How does a small helical protein get a grip on a surface where aromatic rings lie among positively charged arginines? Rings call for nonpolar company, while arginines call for water or polar partners, and a binder has to serve both at close quarters. That was the problem posed by our target, a reverse transcriptase, or possibly one domain of it, from an unclassified Desulfotomaculum.

The target sequence: MEVVSDLLSRMKLRLSLEKTIISSFQEGFNFLGFHFGKRHVGVGKKSLKSVYAKVRQLTQRNQGNIPIERVIAELNPKIEGWANYHRYVNNISLFRSLDRWVRNRVRAYIRRQWRDRGRWKIYSSEELDRMGLARMEWKIPS

The starting design, a 67-residue minibinder with two helices joined by a loop: SKEERKRILVEQYARVEKESSKLSIKFEEGRAEGVSLADPEQVRLRALLAGLDARARELEREFKALN

The predicted pose of the binder on its target:
């Protein structure tokens, strides 16, 4: 209960919600982008869907000839902001999975721009790092 | 040709990474909803992801060997 109570205090929630929250702890509930369970706080489904949607929007094929450097510059604030907001959930596995997915979206975007030019590259994670793409996992506390 | 082999490897790698991304998201969606790590679908997803990771590394090695 301590982690849940602490999070609620930081979000300045009042104990006036106590009755509803207590009855909901048995089944879990979602609030402010978090999932509140019996002994655990996680990333809420709605927040997860929101970051998926934003990354999809920024890496859509129909964005045409927008250079990858600009796509990365727009991606980074969104994924870093989301990761910072959720960092104390401390779920390295989720953040690594999201980073993998983001990187695959970026790879697909680059390859589509080069498809007719015959350039075939894998674009390793290290190469994407050098291109300036952020990793959400880097926000997880040490 | 060397360039044709590179194309084939990059296309195979892209298919592996696309499937890996989809399954990783399904796995994490289950975790966000509180599905147990012992749940049969979660076990199946982890096994598939491990296999896809191994194949991706094999393709990376083959591509590196062409360069």
């Amino acid at each position: 209960m301590e982690v849940v109570s602490d999070l609620l205090s930081r979000m300045k929630l009042r104990l006036s919600l106590e009755k509803t929250i207590i009855s909901s702890f048995q089944e879990g509930f979602n609030f402010l982008g978090f999932h509140f369970g019996k002994r655990h706080v996680g990333v809420g489904k709605k927040s997860l869907k929101s970051v998926y949607a934003k990354v999809r929007q920024l890496t859509q094929r129909n964005q045409g000839n927008i250079p990858i450097e600009r796509v990365i510059a727009e991606l980074n604030p969104k994924i870093e902001g989301w990761a910072n907001y959720h960092r104390y959930v401390n779920n390295i596995s989720l953040f690594r999975s999201l980073d993998r997915w983001v990187r695959n979206r970026v790879r697909a975007y680059i390859r589509r721009q080069w498809r007719d030019r015959g350039r075939w590259k894998i674009y390793s994670s290290e190469e994407l790092d050098r291109m300036g793409l952020a990793r959400m996992e880097w926000k997880i506390p040490s | 040709s060397k360039e044709e082999r590179k194309r084939i490897l990059v296309e195979q790698y892209a298919r592996v990474e696309k499937e890996s991304s989809k399954l990783s998201i399904k796995f994490e969606e289950g975790r966000a909803e509180g599905v147990s790590l012992a749940d049969p679908e979660q076990v199946r997803l982890r096994a598939l992801l491990a296999g896809l990771d191994a194949r991706a590394r094999e393709l990376e090695r083959e591509f590196k060997a062409l360069n």

All structures and binding outcomes here came from a predictive model, and none was measured. Each variant was made from the best design so far, which we'll call the parent, and compared with it. Edited residues always belong to the binder.

## Variant 1

We began with Glu17Met and Glu60Gly. Glu17, in the first helix, lay against the target's Asn104, while Glu60, in the second, only grazed the target's Ile122. Predicted affinity was far lower, and the model could not place the binder reliably. Two acids had gone and a helix-weakening glycine had arrived, so either edit could have been responsible.

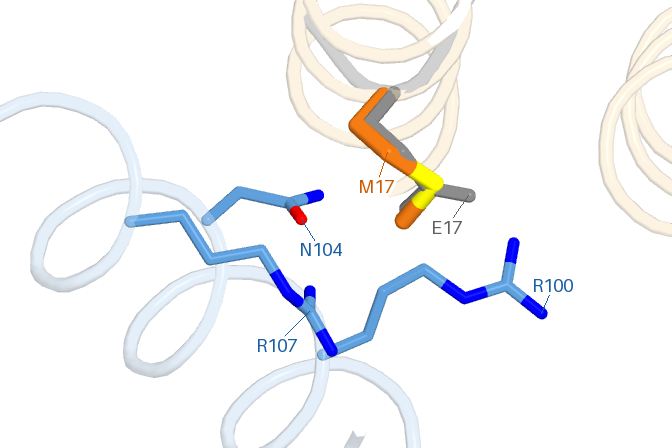
Glu17Met overlaid on the parent's pose near Arg100, Asn104 and Arg107, with the old side chain gray, the new one orange and target residues blue. Each close-up shows one of several predicted models, with close polar atoms joined by dashes; only those that persist from model to model count as bonds in the text.

## Variant 2

Arg7Phe replaced a first-helix residue resting on the target's Trp120, and Glu17Leu replaced the neighbor of the target's Asn104. This was a much poorer predicted binder, with no dependable pose. Phenylalanine beside tryptophan sounds reasonable, but its effect could not be separated from that of the leucine.

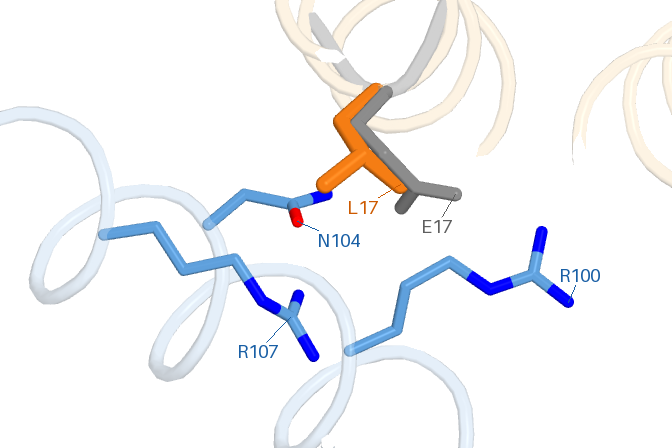
Glu17Leu overlaid on the parent's pose near target Arg100, Asn104 and Arg107.

## Variant 3

Next came Glu11Tyr and Glu17Lys. In the first helix, Glu11 brushed the target's Trp120, and Glu17 touched its Asn104. By the model, the variant was far less likely to bind, and its placement was uncertain. Nearby target arginines may have repelled the lysine, though the tyrosine could also have contributed.

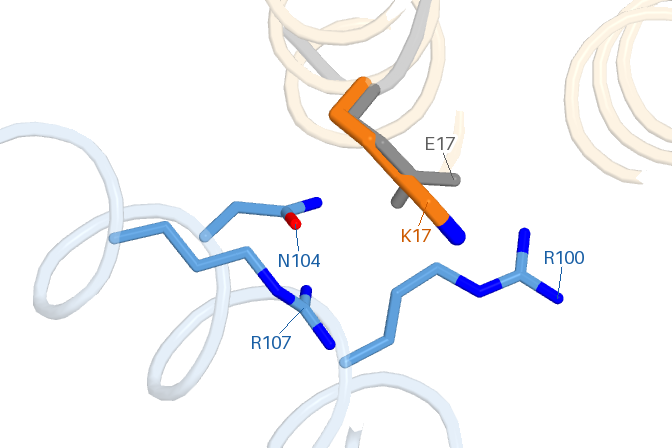
Glu17Lys overlaid on the parent's pose near target Arg100, Asn104 and Arg107.

## Variant 4

Glu17Asp shortened the side chain lying against the target's Asn104 by one methylene. The predicted effect was strongly positive, and this became the parent.

Asp17 hydrogen-bonded to Asn104, formed a salt bridge with the target's Arg107, and nestled against both. Elsewhere, binder Ala14 met target Arg111 and binder Glu60 met target Ser124, while binder Glu33 lost its salt bridge to target Lys45. The charge had not changed, so the likely explanation was geometry: a shorter, less flexible arm held the carboxylate where both partners could use it.

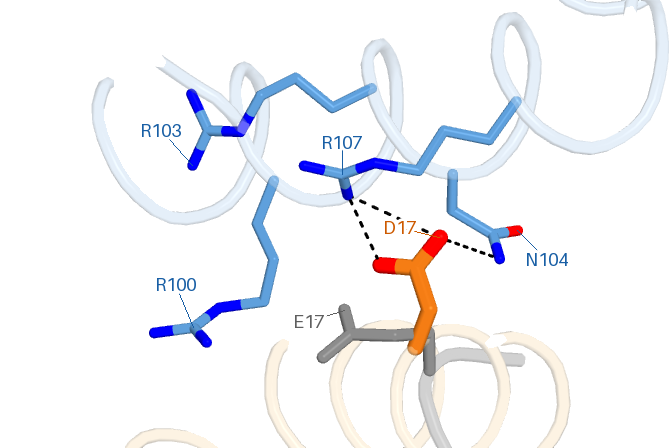
Glu17Asp with target Arg100, Arg103, Asn104 and Arg107.

## Variant 5

Arg7Gly and Ser21Asn both altered the first helix, where Arg7 leaned on the target's Trp120 and Ser21 sat against its Trp101 and Asn104. The variant was predicted to bind far more weakly, and no convincing complex emerged. Glycine gave up the tryptophan contact and asparagine may have crowded a tight spot, but neither was tested alone.

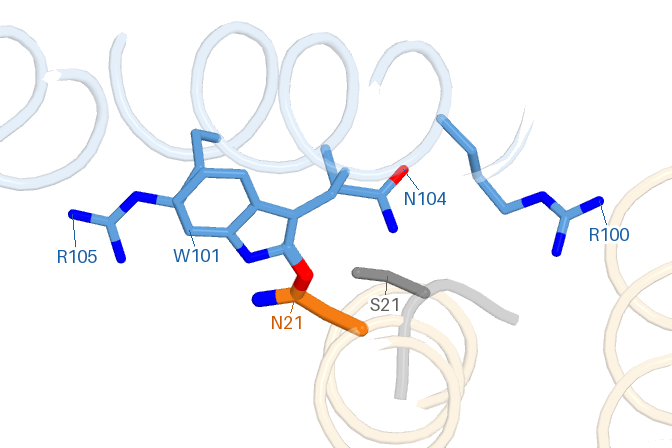
Ser21Asn with target Arg100, Trp101, Asn104 and Arg105.

## Variant 6

Ile25Arg changed a first-helix residue that rested on two target rings, Tyr52 and Trp101. Predicted affinity was much lower, with no trustworthy pose. Trading compact nonpolar packing for a long, charged side chain may have been costly in this parent, though there were no contacts to confirm that.

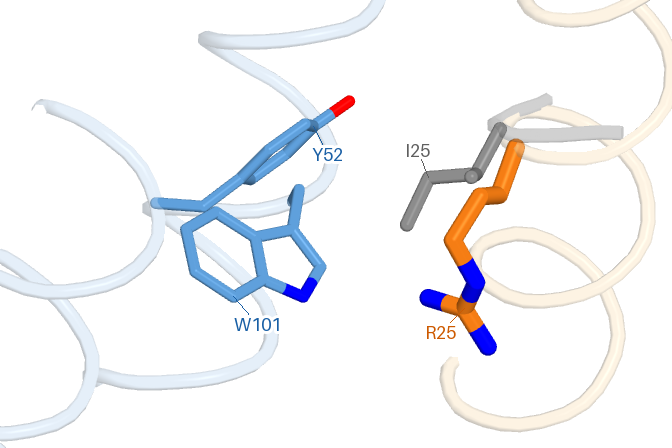
Ile25Arg overlaid on the parent's pose near target Tyr52 and Trp101.

## Variant 7

One residue earlier, Ser24Asn replaced a serine that hydrogen-bonded to the target's Ser97. The result was a far poorer predicted binder.

Asn24 only skimmed the target's Ser97, Arg100 and Trp101. Binder Asp17 gained a salt bridge to target Arg111, but binder Ser20 and Glu28 lost their hydrogen bonds to target Arg100 and Ser93, and binder Ser21 left Trp101. The larger side chain probably nudged this whole stretch of helix out of position.

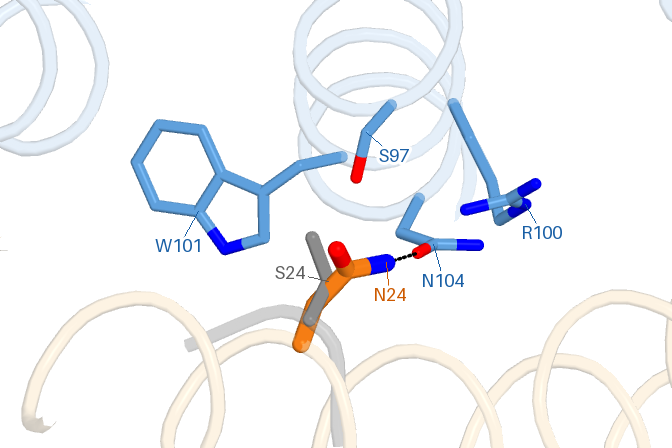
Ser24Asn, with the parent overlaid on the new pose, near target Ser97, Arg100, Trp101 and Asn104.

## Variant 8

Lys6Tyr and Glu11Tyr put rings at two first-helix positions that had only fleeting contact with the target's Trp120. The predicted effect was negative. Tyr6 still just grazed the tryptophan, and Tyr11 made no lasting contact. Neither ring found a real partner, and losing an acid near a basic target may have hurt.

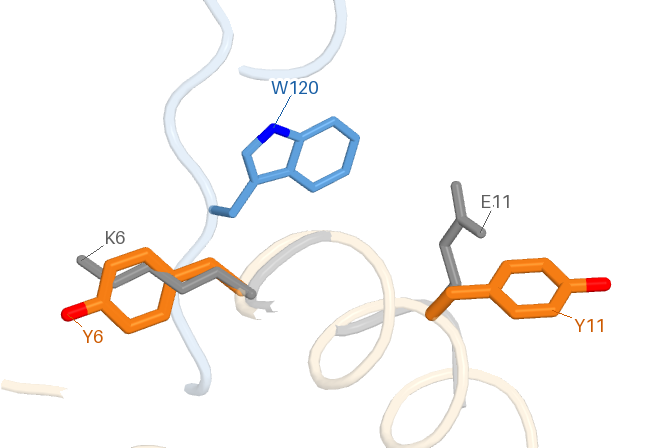
Lys6Tyr and Glu11Tyr with target Trp120.

## Variant 9

Lys6Trp changed only the lysine at the fringe of the target's Trp120. Predicted affinity was essentially unchanged, and the parent stayed. The new ring touched Trp120 as lightly as the lysine had, suggesting that position 6 lay too far out for added bulk to help.

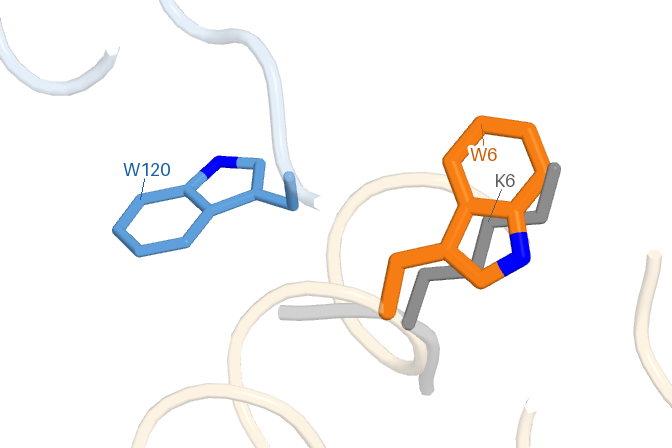
Lys6Trp with target Trp120.

## Variant 10

A helical turn along, Val10Phe enlarged a residue tucked against the target's Trp120 and Lys121. The model rated this variant much less likely to bind and could not settle on a pose. Unlike position 6, this one was already in close contact, and there was probably no room for a ring.

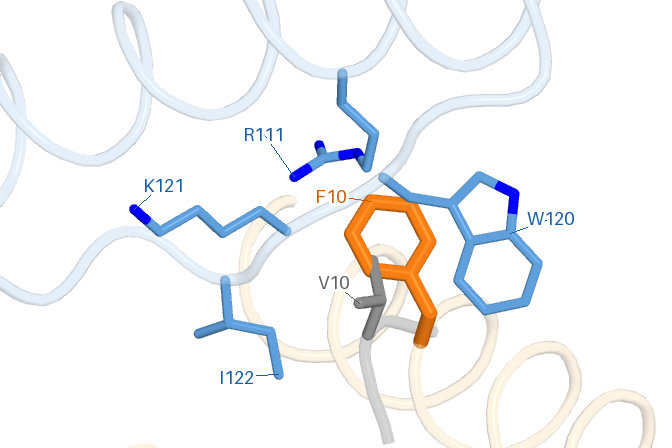
Val10Phe with target Arg111, Trp120, Lys121 and Ile122.

## Variant 11

In the second helix, Leu59Ile swapped isomers at a position that lightly touched the target's Ile122. It was predicted to bind more weakly. Ile59 kept the same faint touch, so the contacts did not explain the loss. Isoleucine branches close to the backbone, which may have suited the helix less well.

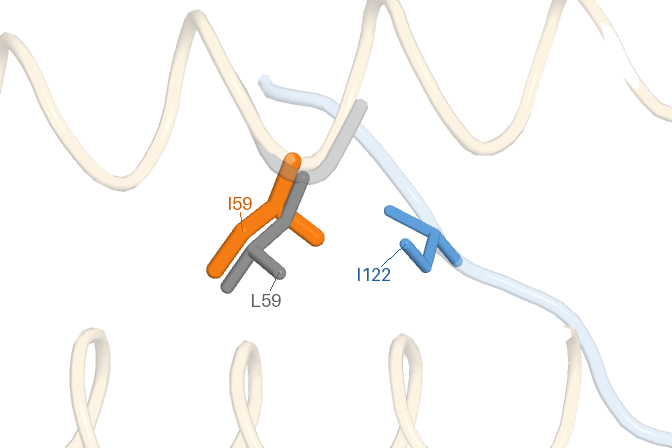
Leu59Ile with target Ile122.

## Variant 12

Asp17Arg and Phe63Met edited both helices. Asp17 engaged the target's Asn104 and Arg107, and Phe63 lay against its Trp120, Lys121 and Ile122. Predicted affinity was far lower, and the binder had no reliable placement. Facing arginine with arginine could have done that, as could losing the ring's broad packing surface.

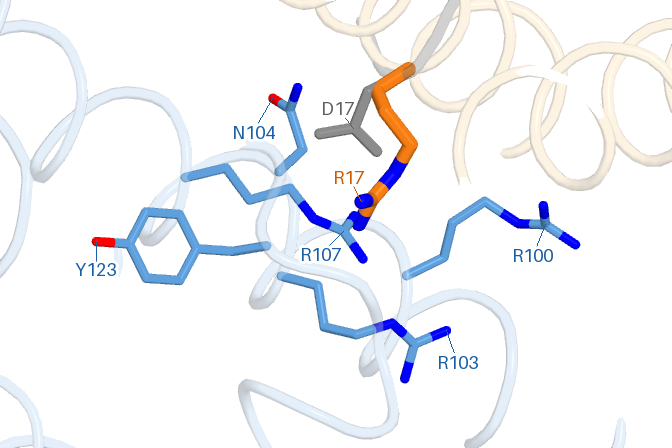
Asp17Arg overlaid on the parent's pose near target Arg100, Arg103, Asn104, Arg107 and Tyr123.

## Variant 13

Glu60Ala trimmed a second-helix acid that rested on the target's Ser124, close to the like charge of its Glu126. The predicted effect was strongly negative.

Ala60 just brushed the target's Ile122, and binder Ser24 lost its hydrogen bond to target Ser97. Glutamate's reach, or its attraction to a generally basic target, apparently outweighed any local repulsion. That would also fit the earlier variant containing Gly60.

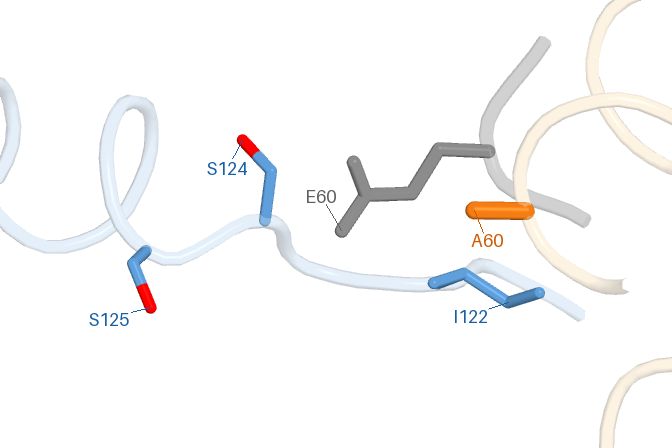
Glu60Ala with target Ile122, Ser124 and Ser125.

## Variant 14

Asp17Leu put a similarly branched but nonpolar side chain in place of the acid bonded to the target's Asn104 and Arg107. It was a much poorer predicted binder, lacking any credible pose. With no second edit to share the blame, this pointed to the carboxylate, since leucine could supply neither the hydrogen bond nor the salt bridge.

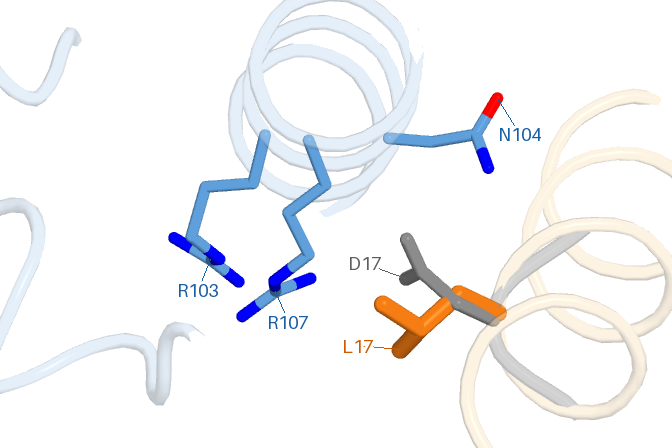
Asp17Leu overlaid on the parent's pose near target Arg103, Asn104 and Arg107.

## Variant 15

Ser20Lys replaced a first-helix serine that hydrogen-bonded to the target's Arg100. By the model, binding became far less likely. Lys20 lay against Arg100 without that bond, and binder Asp17 and Ser24 lost their hydrogen bonds to target Asn104 and Ser97. Extra length and a like charge probably disturbed the surrounding polar network.

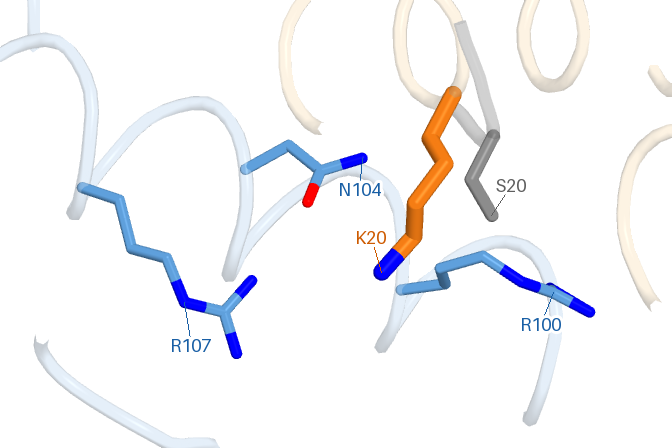
Ser20Lys with target Arg100, Asn104 and Arg107.

## Variant 16

Ile25Arg returned, paired with Leu37Ala. Ile25 lay on the target's Tyr52 and Trp101, whereas Leu37, in the binder's loop, had no persistent target contact. This variant was predicted to bind more tightly, and both edits were kept.

Arg25 rested on Tyr52, no longer on Trp101, and came near the like-charged target Arg56. Binder Arg31 gained hydrogen bonds to target Asn91 and Ser93, while binder Glu28 lost one to target Ser97. Because Ile25Arg alone had fared so poorly in the same parent, Leu37Ala made the difference between those two variants. Yet Ala37 stayed clear of the target, so perhaps it let the loop and helix settle differently. Whether it would have helped without Arg25 was not tested.

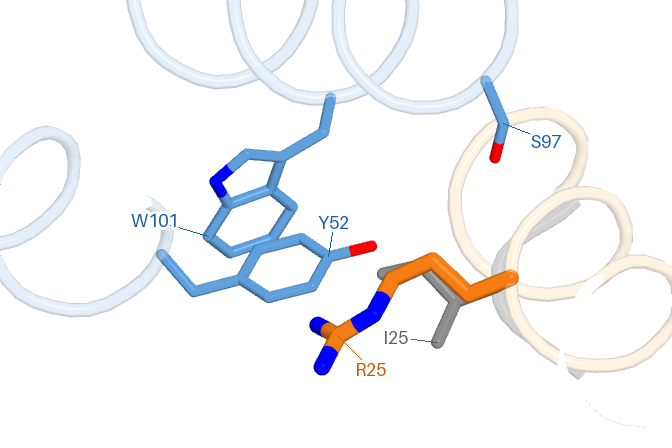
Ile25Arg with target Tyr52, Ser97 and Trp101.

That was the best design overall, carrying Glu17Asp, Ile25Arg and Leu37Ala. Its predicted affinity was far higher than the starting design's, and the model was confident of its interface.

The final sequence: SKEERKRILVEQYARVDKESSKLSRKFEEGRAEGVSAADPEQVRLRALLAGLDARARELEREFKALN

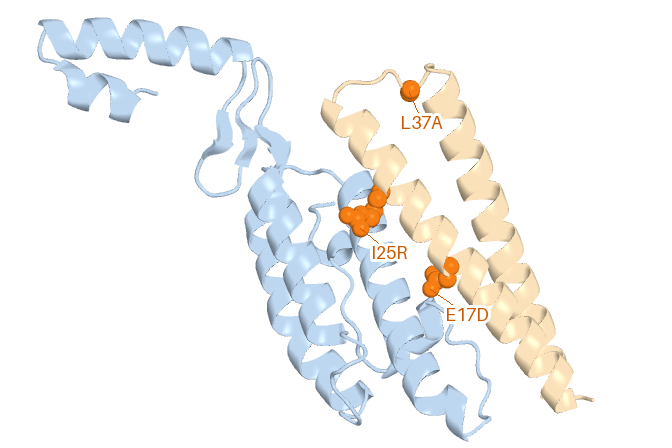
The final complex, with the target pale blue, the binder pale orange and side chains that differ from the start as orange spheres.

So what did this target want? Above all, the predictions favored a short acid at binder position 17, facing target Asn104 and Arg107. Nearby, they favored small serines at binder positions 20 and 24, and retaining the reach of Glu60 toward target Ser124.

Around target Trp120, Lys121 and Ile122, the preferred design packed a compact Val10 along with Arg7, Tyr13 and Phe63, although those three were never edited alone. Its unedited polar contacts included binder Glu28 and Arg31 with target Ser93, binder Asp53 with target Arg100, and binder Arg57 with target Glu126.

The predictions argued against nonpolar or positive side chains at binder position 17, added bulk at 10, 20 or 24, and isoleucine at 59, while rings at the fringe bought nothing. Arginine at 25 was favored only in company with alanine at 37, so even an edit away from the target could change what suited the interface.